The surface covered by this binder is mostly helical, with aromatic and aliphatic side chains set among small residues and charges around the rim. It belongs to the crossover junction endodeoxyribonuclease RuvC from Bacillales. All structures and outcomes here were computed, and none rests on a binding measurement.

The target sequence: MTRYVGIDPSTKTGFCALDENGEVATAKELTGIGNKDPKRITTLVKEVASHVKKGDKIAIEGFSYNSQGRGVGFQFGVGYAFRIALYSRGHSYREITPGQLKKFATGKGNCAKEHMIQPILDNWGFSHRSDNVLDAFVLAKIMYSIENRESLTFTLTDYQQEVIDTILNPPEKKKPRKKVAK

The starting design, a 91-residue minibinder: QEEEEEEEESEQFEDMLKMLLDLFEEFKEDIEEEEEEDDEEEEEELEERMEEVAKMLLEAIFMMLQAMNIDDLTDEMLEAILKILAAILGV

A model of the two together, with the target as the first chain:
Amino acid sequence: MTRYVGIDPSTKTGFCALDENGEVATAKELTGIGNKDPKRITTLVKEVASHVKKGDKIAIEGFSYNSQGRGVGFQFGVGYAFRIALYSRGHSYREITPGQLKKFATGKGNCAKEHMIQPILDNWGFSHRSDNVLDAFVLAKIMYSIENRESLTFTLTDYQQEVIDTILNPPEKKKPRKKVAK
Amino acid sequence: QEEEEEEEESEQFEDMLKMLLDLFEEFKEDIEEEEEEDDEEEEEELEERMEEVAKMLLEAIFMMLQAMNIDDLTDEMLEAILKILAAILGV
Repeated sequence: MTRYVGIDPSTKTGFCALDENGEVATAKELTGIGNKDPKRITTLVKEVASHVKKGDKIAIEGFSYNSQGRGVGFQFGVGYAFRIALYSRGHSYREITPGQLKKFATGKGNCAKEHMIQPILDNWGFSHRSDNVLDAFVLAKIMYSIENRESLTFTLTDYQQEVIDTILNPPEKKKPRKKVAK
Repeated sequence: QEEEEEEEESEQFEDMLKMLLDLFEEFKEDIEEEEEEDDEEEEEELEERMEEVAKMLLEAIFMMLQAMNIDDLTDEMLEAILKILAAILGV
């Protein structure tokens, strides 16, 4: 029985698993034990990894590489801890960029998180109090869509199809077209 | 207030490095148990897994360091990084 799993790594990690029919089996926000690191993050990472089953089709939210400011290094540490824990346990995962996630849910890759609530409800009838669980749900739906894209009963919007195509066939890097036209 | 926030962020950074080292050491223990099995094909797969985890650790360290000003690198952070590197090299 194939599951489709979305993981949104943070100190309050979103986790969502869809069953073989793309319906929510589990959707929860997970936190570590206590309020001090490394115990908090260590227990969080291990707890999330324990919810993953062999053969799960996993999407994890990719890093925001253009981020600056305090805590960015900590965020990279947390994200790699999840990746190492998943890989070490024999799981495969696909990275989905924040922009891909947002575009799949809303049609816009640069929308604010609060603007995702209504489109997720409209598209899938899903709601949750945690923004992180909403992100994980979308990640899981992306995996479901990838794995079932050839089904005759499965239909994506145009913008969702564009996201899937980009994930499966990423564009080559292109030189900037910016010119000094003076 | 900013001085306290900088110290807290530095402690979080160091704590994260310690956590990454612990994860790697646990993985190495698992690999050592599997190496006791006499299967050449399995040994090659385990070596590839070890190399990939080591790469992920190096990437984590690199990205964490890129997120900070190099002038803010403490002796404690450097020591933690060197412990991770030593663990990767098996020394």

The binder laid its first two helices across this surface. Each mutant altered the running best, initially the starting design, and was compared with it.

The first mutant, D15I+L57D+M63I, was predicted to diminish binding greatly and had no reliable pose. Originally, binder D15 touched target D37 and P38, L57 met target I84, and M63 lay against target Y65, F76 and Y80. A charge beside I84 was a plausible culprit, though the mutations were not separated.

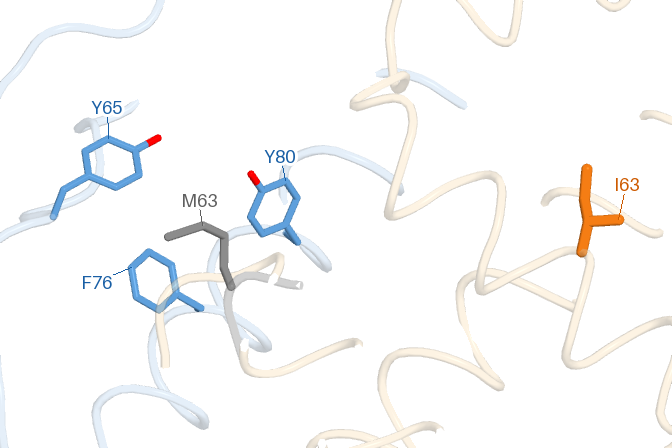
M63I overlaid on the earlier pose near target Y65, F76 and Y80, with the old side chain gray, the new orange and target residues blue. The close-ups each come from a single predicted structure, whose polar contacts are dashed; the text goes by what most predictions agree on, which may be fewer bonds.

With E5D+E26Q+A60I, the modelled interface deteriorated sharply, leaving no convincing placement. The mutations shortened a side chain touching target R70, removed the charge paired with target K46, and added bulk against target Y80. Any of these could have contributed.

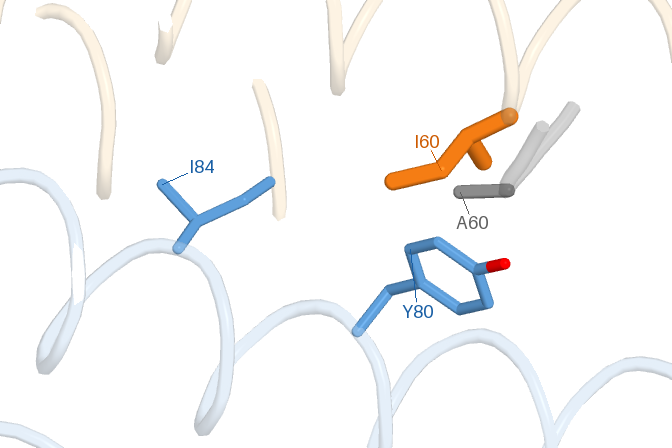
A60I beside target Y80 and I84.

D15E+E48Q+M56L was predicted to be roughly neutral. Binder E15 kept target P38 but left D37, and Q48 lost a faint contact with target Y87. L56 held target R83, I84 and Y87 and added Y80, suggesting that another hydrophobic side chain could serve here.

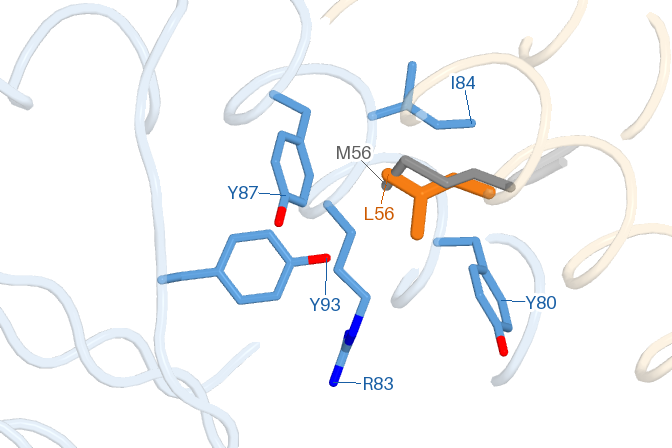
M56L among target Y80, R83, I84, Y87 and Y93.

L23R+E26D+E48S was predicted to be strongly deleterious, and no dependable pose emerged. Binder L23 had rested on target A81, a nonpolar spot probably ill suited to arginine. Aspartate also shortened the reach toward target K46, while binder E48 had only grazed the target.

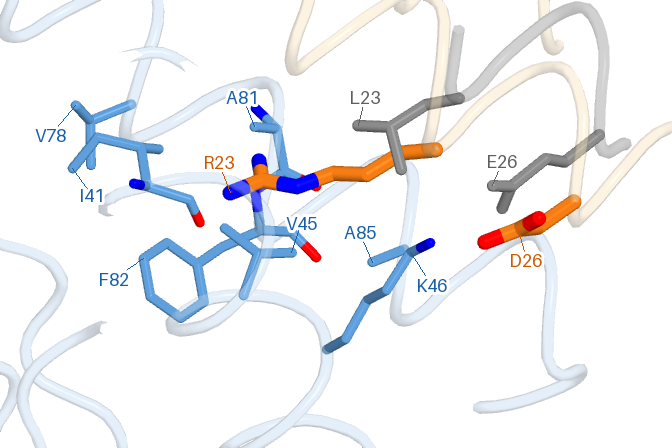
L23R and E26D overlaid on the earlier pose, near target V45, K46 and A81.

For L20E+R49Y+L57M, the prediction was greatly diminished binding, without a trustworthy pose. Binder L20 and L57 had covered target A81 and I84, while R49 lay along target Y87 and hydrogen-bonded to the S88 backbone. Burying glutamate or losing that bond might explain the result.

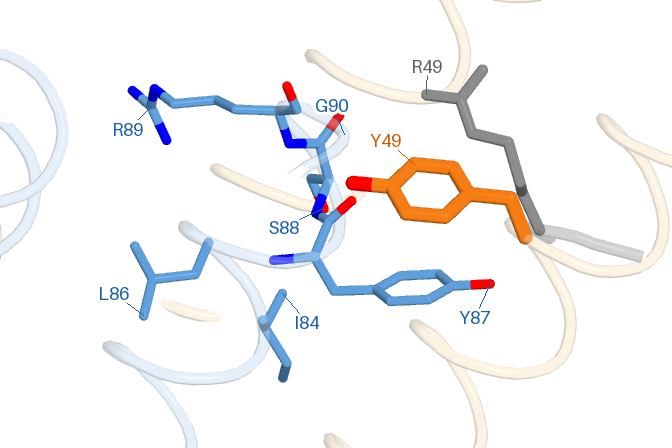
R49Y overlaid on the earlier pose, near target Y87 and S88.

M64E alone made the modelled interface deteriorate severely, with no settled placement. The methionine had lain over target G77. Glycine leaves room for a nonpolar neighbor to approach closely but has no side chain to compensate a charge, so burying a carboxylate was probably costly.

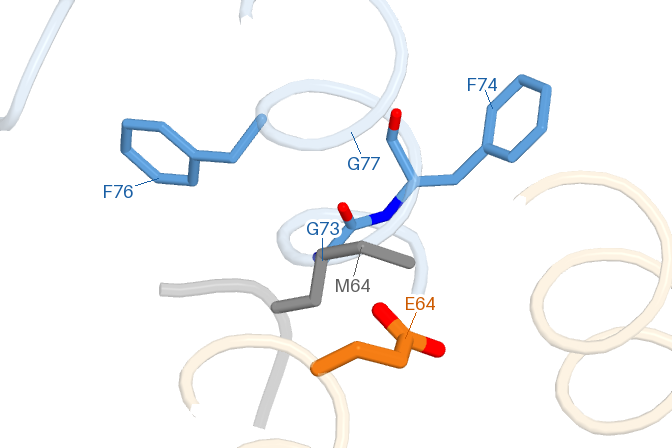
M64E near target G73, F74, F76 and G77.

V53K was predicted to be highly deleterious and yielded no reliable pose. The valine had nestled against target Y87. Lysine can interact with aromatic rings, but its length and charge apparently did not fit this site.

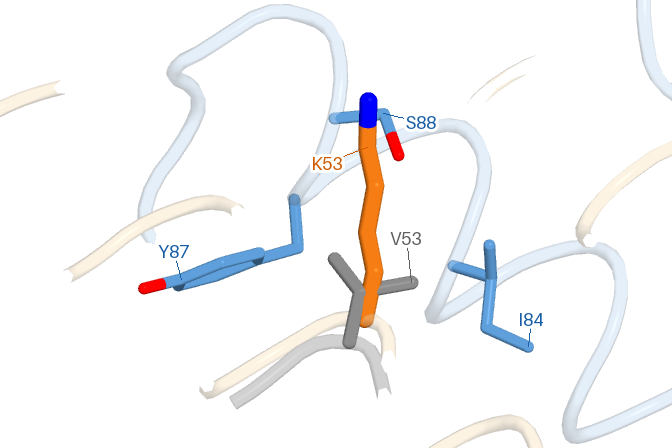
V53K overlaid on the earlier pose, near target I84, Y87 and S88.

L57V was predicted to boost binding greatly and became the running best. Valine only brushed target I84, where leucine had made firmer contact. Elsewhere, binder M19 gained target I41, A67 gained F76 and M68 gained G73, although L20 lost A81. The smaller side chain may have let the helices settle more favorably.

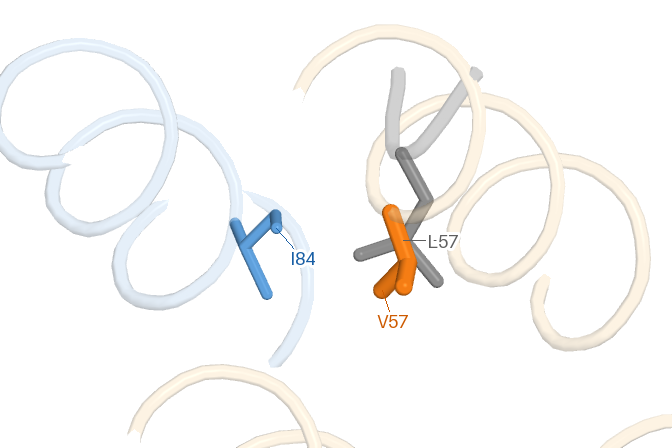
L57V beside target I84.

M19Q+E52N+A60I, built on that valine design, was predicted to diminish binding sharply and had no credible pose. Binder M19 had touched target I41, T42 and A81, and E52 had touched Y87. A polar amide on that largely nonpolar patch, or crowding of target Y80 by isoleucine, could have been responsible.

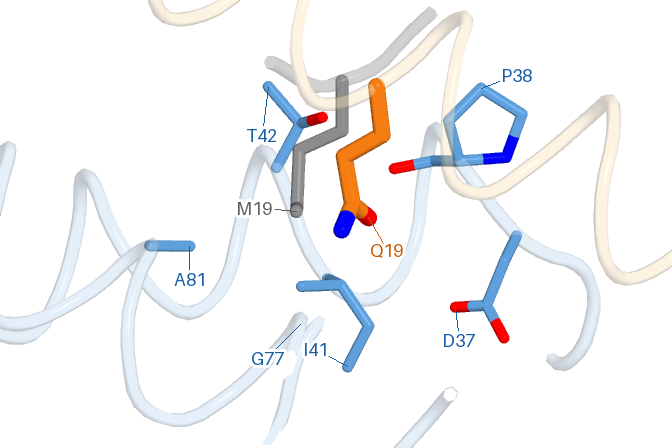
M19Q near target P38, I41, T42 and A81.

Under E8Q+V57G+A60S, the modelled interface deteriorated greatly. Binder Q8 gave up the salt bridge to target R70, G57 still skimmed I84, and S60 still met Y80. Binder A67 lost target F76, while E26 gained a salt bridge to R89. The missing R70 pairing may have mattered, as may glycine's tendency to loosen a helix.

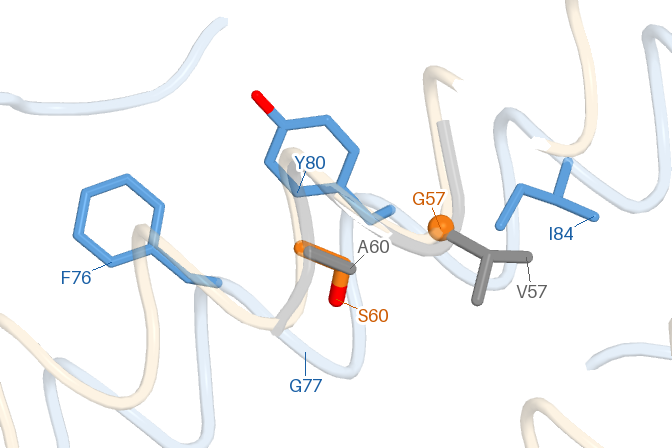
A60S and V57G near target Y80 and I84.

D15N+M16L+K18T was predicted to leave binding about unchanged. Binder N15 retained target D37 and P38, and T18 met P38 more fully than lysine had. L16 kept target F74 and traded D37 and I41 for G77. Gains and losses elsewhere may have offset each other.

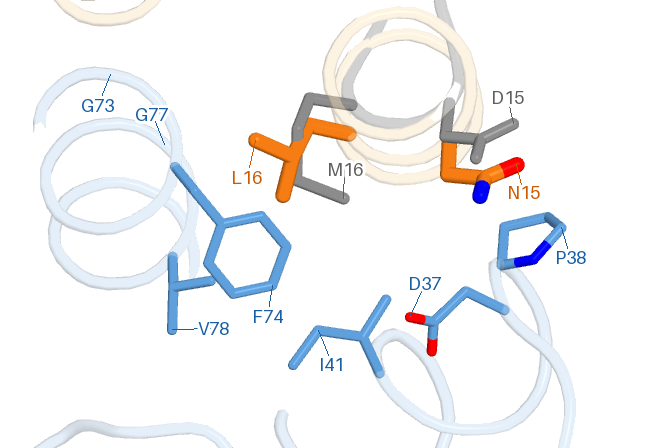
M16L and D15N near target D37, P38, I41, F74 and G77.

M19I+A60G+M77A was predicted to be beneficial and took over as the running best, retaining V57. Binder I19 kept target I41 and exchanged T42 and A81 for P38, while G60 made only slight contact with Y80. Binder position 77, in the third helix, had no steady target contact before or after. Binder L20 regained target A81, though D15 sat near the like charge of D37. Smaller side chains may have eased the fit, but no single mutation could be credited.

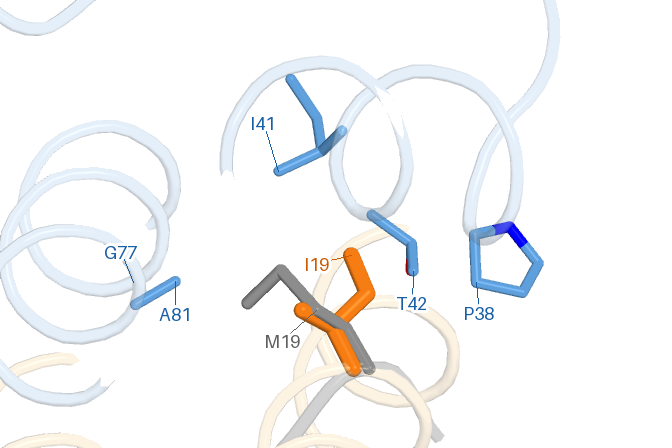
M19I near target P38, I41, T42 and A81.

The modelled interface of R49H+V53A+M56D deteriorated drastically, and no dependable placement remained. All three original side chains had touched target Y87, with M56 also covering R83 and I84. Shrinking this cluster while introducing a carboxylate probably stripped away much of its nonpolar contact.

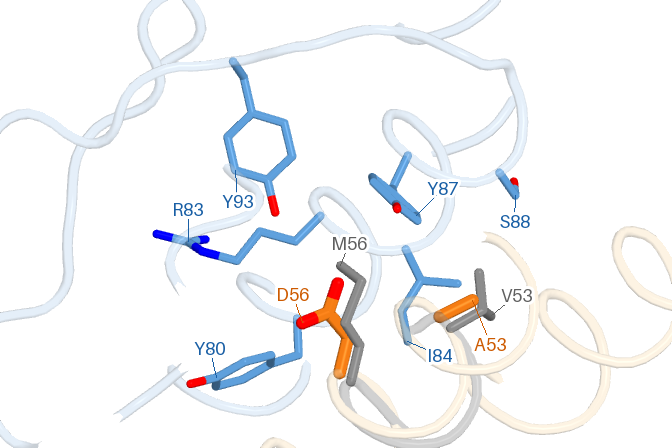
M56D and V53A near target R83, I84 and Y87.

E26I was predicted to diminish binding. The glutamate had formed a salt bridge with target K46, whereas isoleucine found no lasting target contact. This single mutation suggested that the charge pair at the rim was useful.

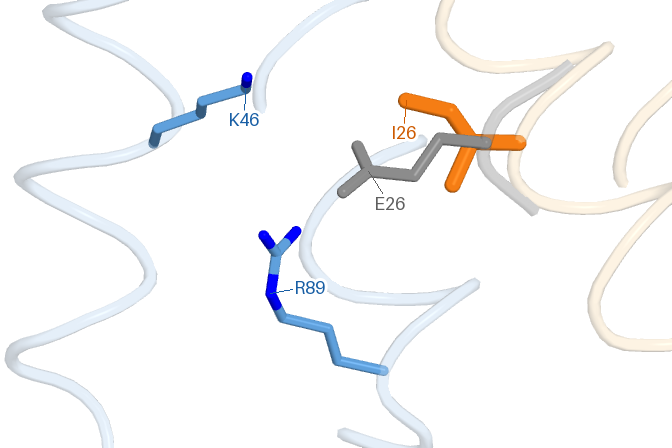
E26I near target K46 and R89.

M63H was predicted to be essentially neutral. Like methionine, histidine lay against target Y65, F76 and Y80, although binder E59 lost its hydrogen bond to Y80. The aromatic cluster seemed to accept a ring as readily as a flexible chain.

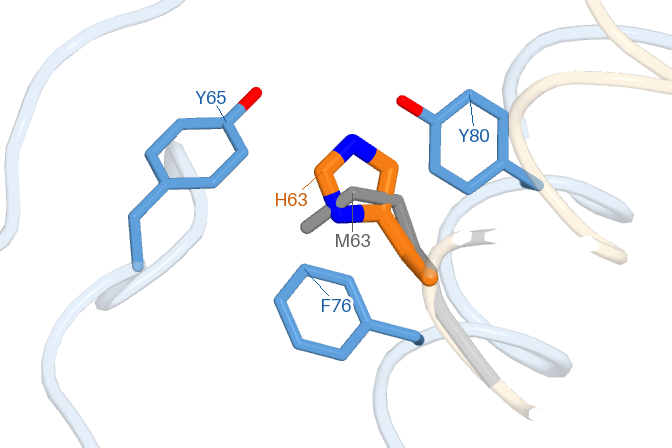
M63H among target Y65, F76 and Y80.

With E5Q+D15N+M63H, the modelled interface stayed about level. Binder Q5 still touched target R70 but lost the salt bridge, N15 removed the like-charge encounter with target D37, and H63 kept the same aromatic neighbors. The two charge changes may have cancelled, or each may have mattered little.

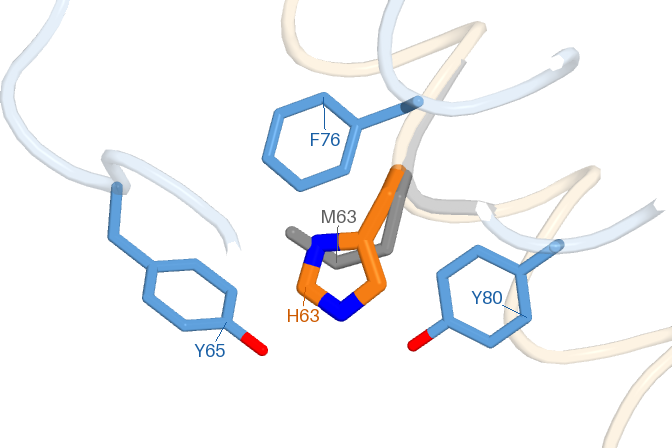
M63H, from the triple mutant, beside target Y65, F76 and Y80.

E8H+E59L+M64R was predicted to be severely deleterious, with no reliable pose. Binder E8 had paired with target R70, E59 had hydrogen-bonded to Y80, and M64 had covered F76 and G77. Arginine at position 64 echoed the earlier glutamate, suggesting that charge fitted poorly there, although the other mutations could also have contributed.

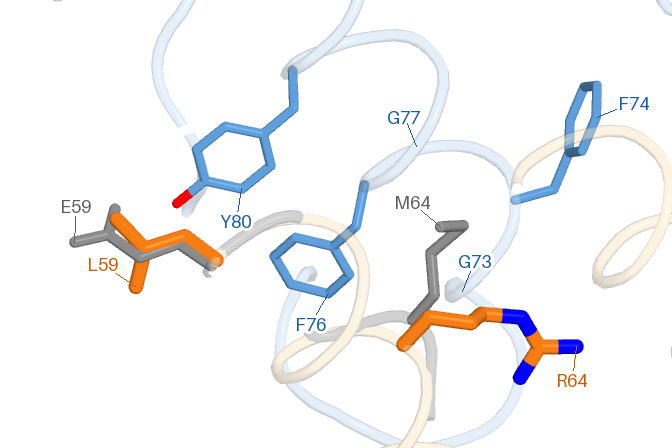
M64R and E59L near target F76, G77 and Y80.

The best design overall carried M19I+L57V+A60G+M77A. It had a confidently modelled interface and was predicted to bind far better than the starting design.

Its sequence: QEEEEEEEESEQFEDMLKILLDLFEEFKEDIEEEEEEDDEEEEEELEERMEEVAKMVLEGIFMMLQAMNIDDLTDEALEAILKILAAILGV

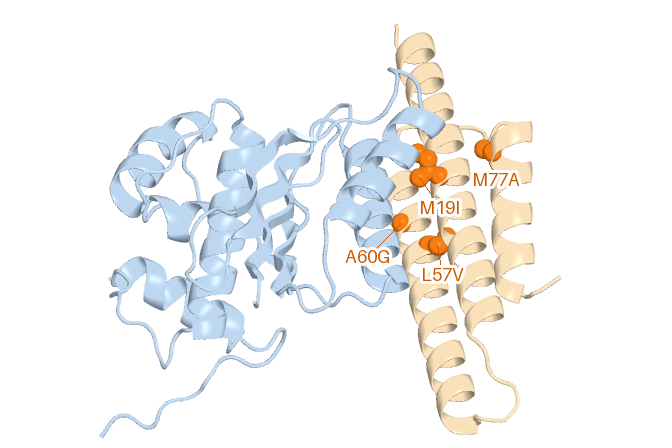
The final complex, with the target pale blue, the binder pale orange and side chains that differ from the start as orange spheres.

For this target, the predictions favor a nonpolar center. On the binder's first helix, that means hydrophobic side chains at 16, 19, 20 and 23, covering target F74, I41 and A81. On the second, it means valine at 53 against target Y87, methionine or leucine at 56 over I84, and methionine at 64 over F76 and G77. Binder position 63 accepts methionine or histidine among the target's aromatics.

They also favor modest size, with valine at binder position 57 and, less certainly, glycine or alanine at 60 facing target Y80. At the rim, they favor glutamate at binder position 26 for target K46. Binder E8 paired with target R70 and binder R49 bonded to the target S88 backbone seem worth keeping, though neither was changed alone. The clearest things to avoid are lysine at binder position 53, charge at 64 and loss of the K46 salt bridge.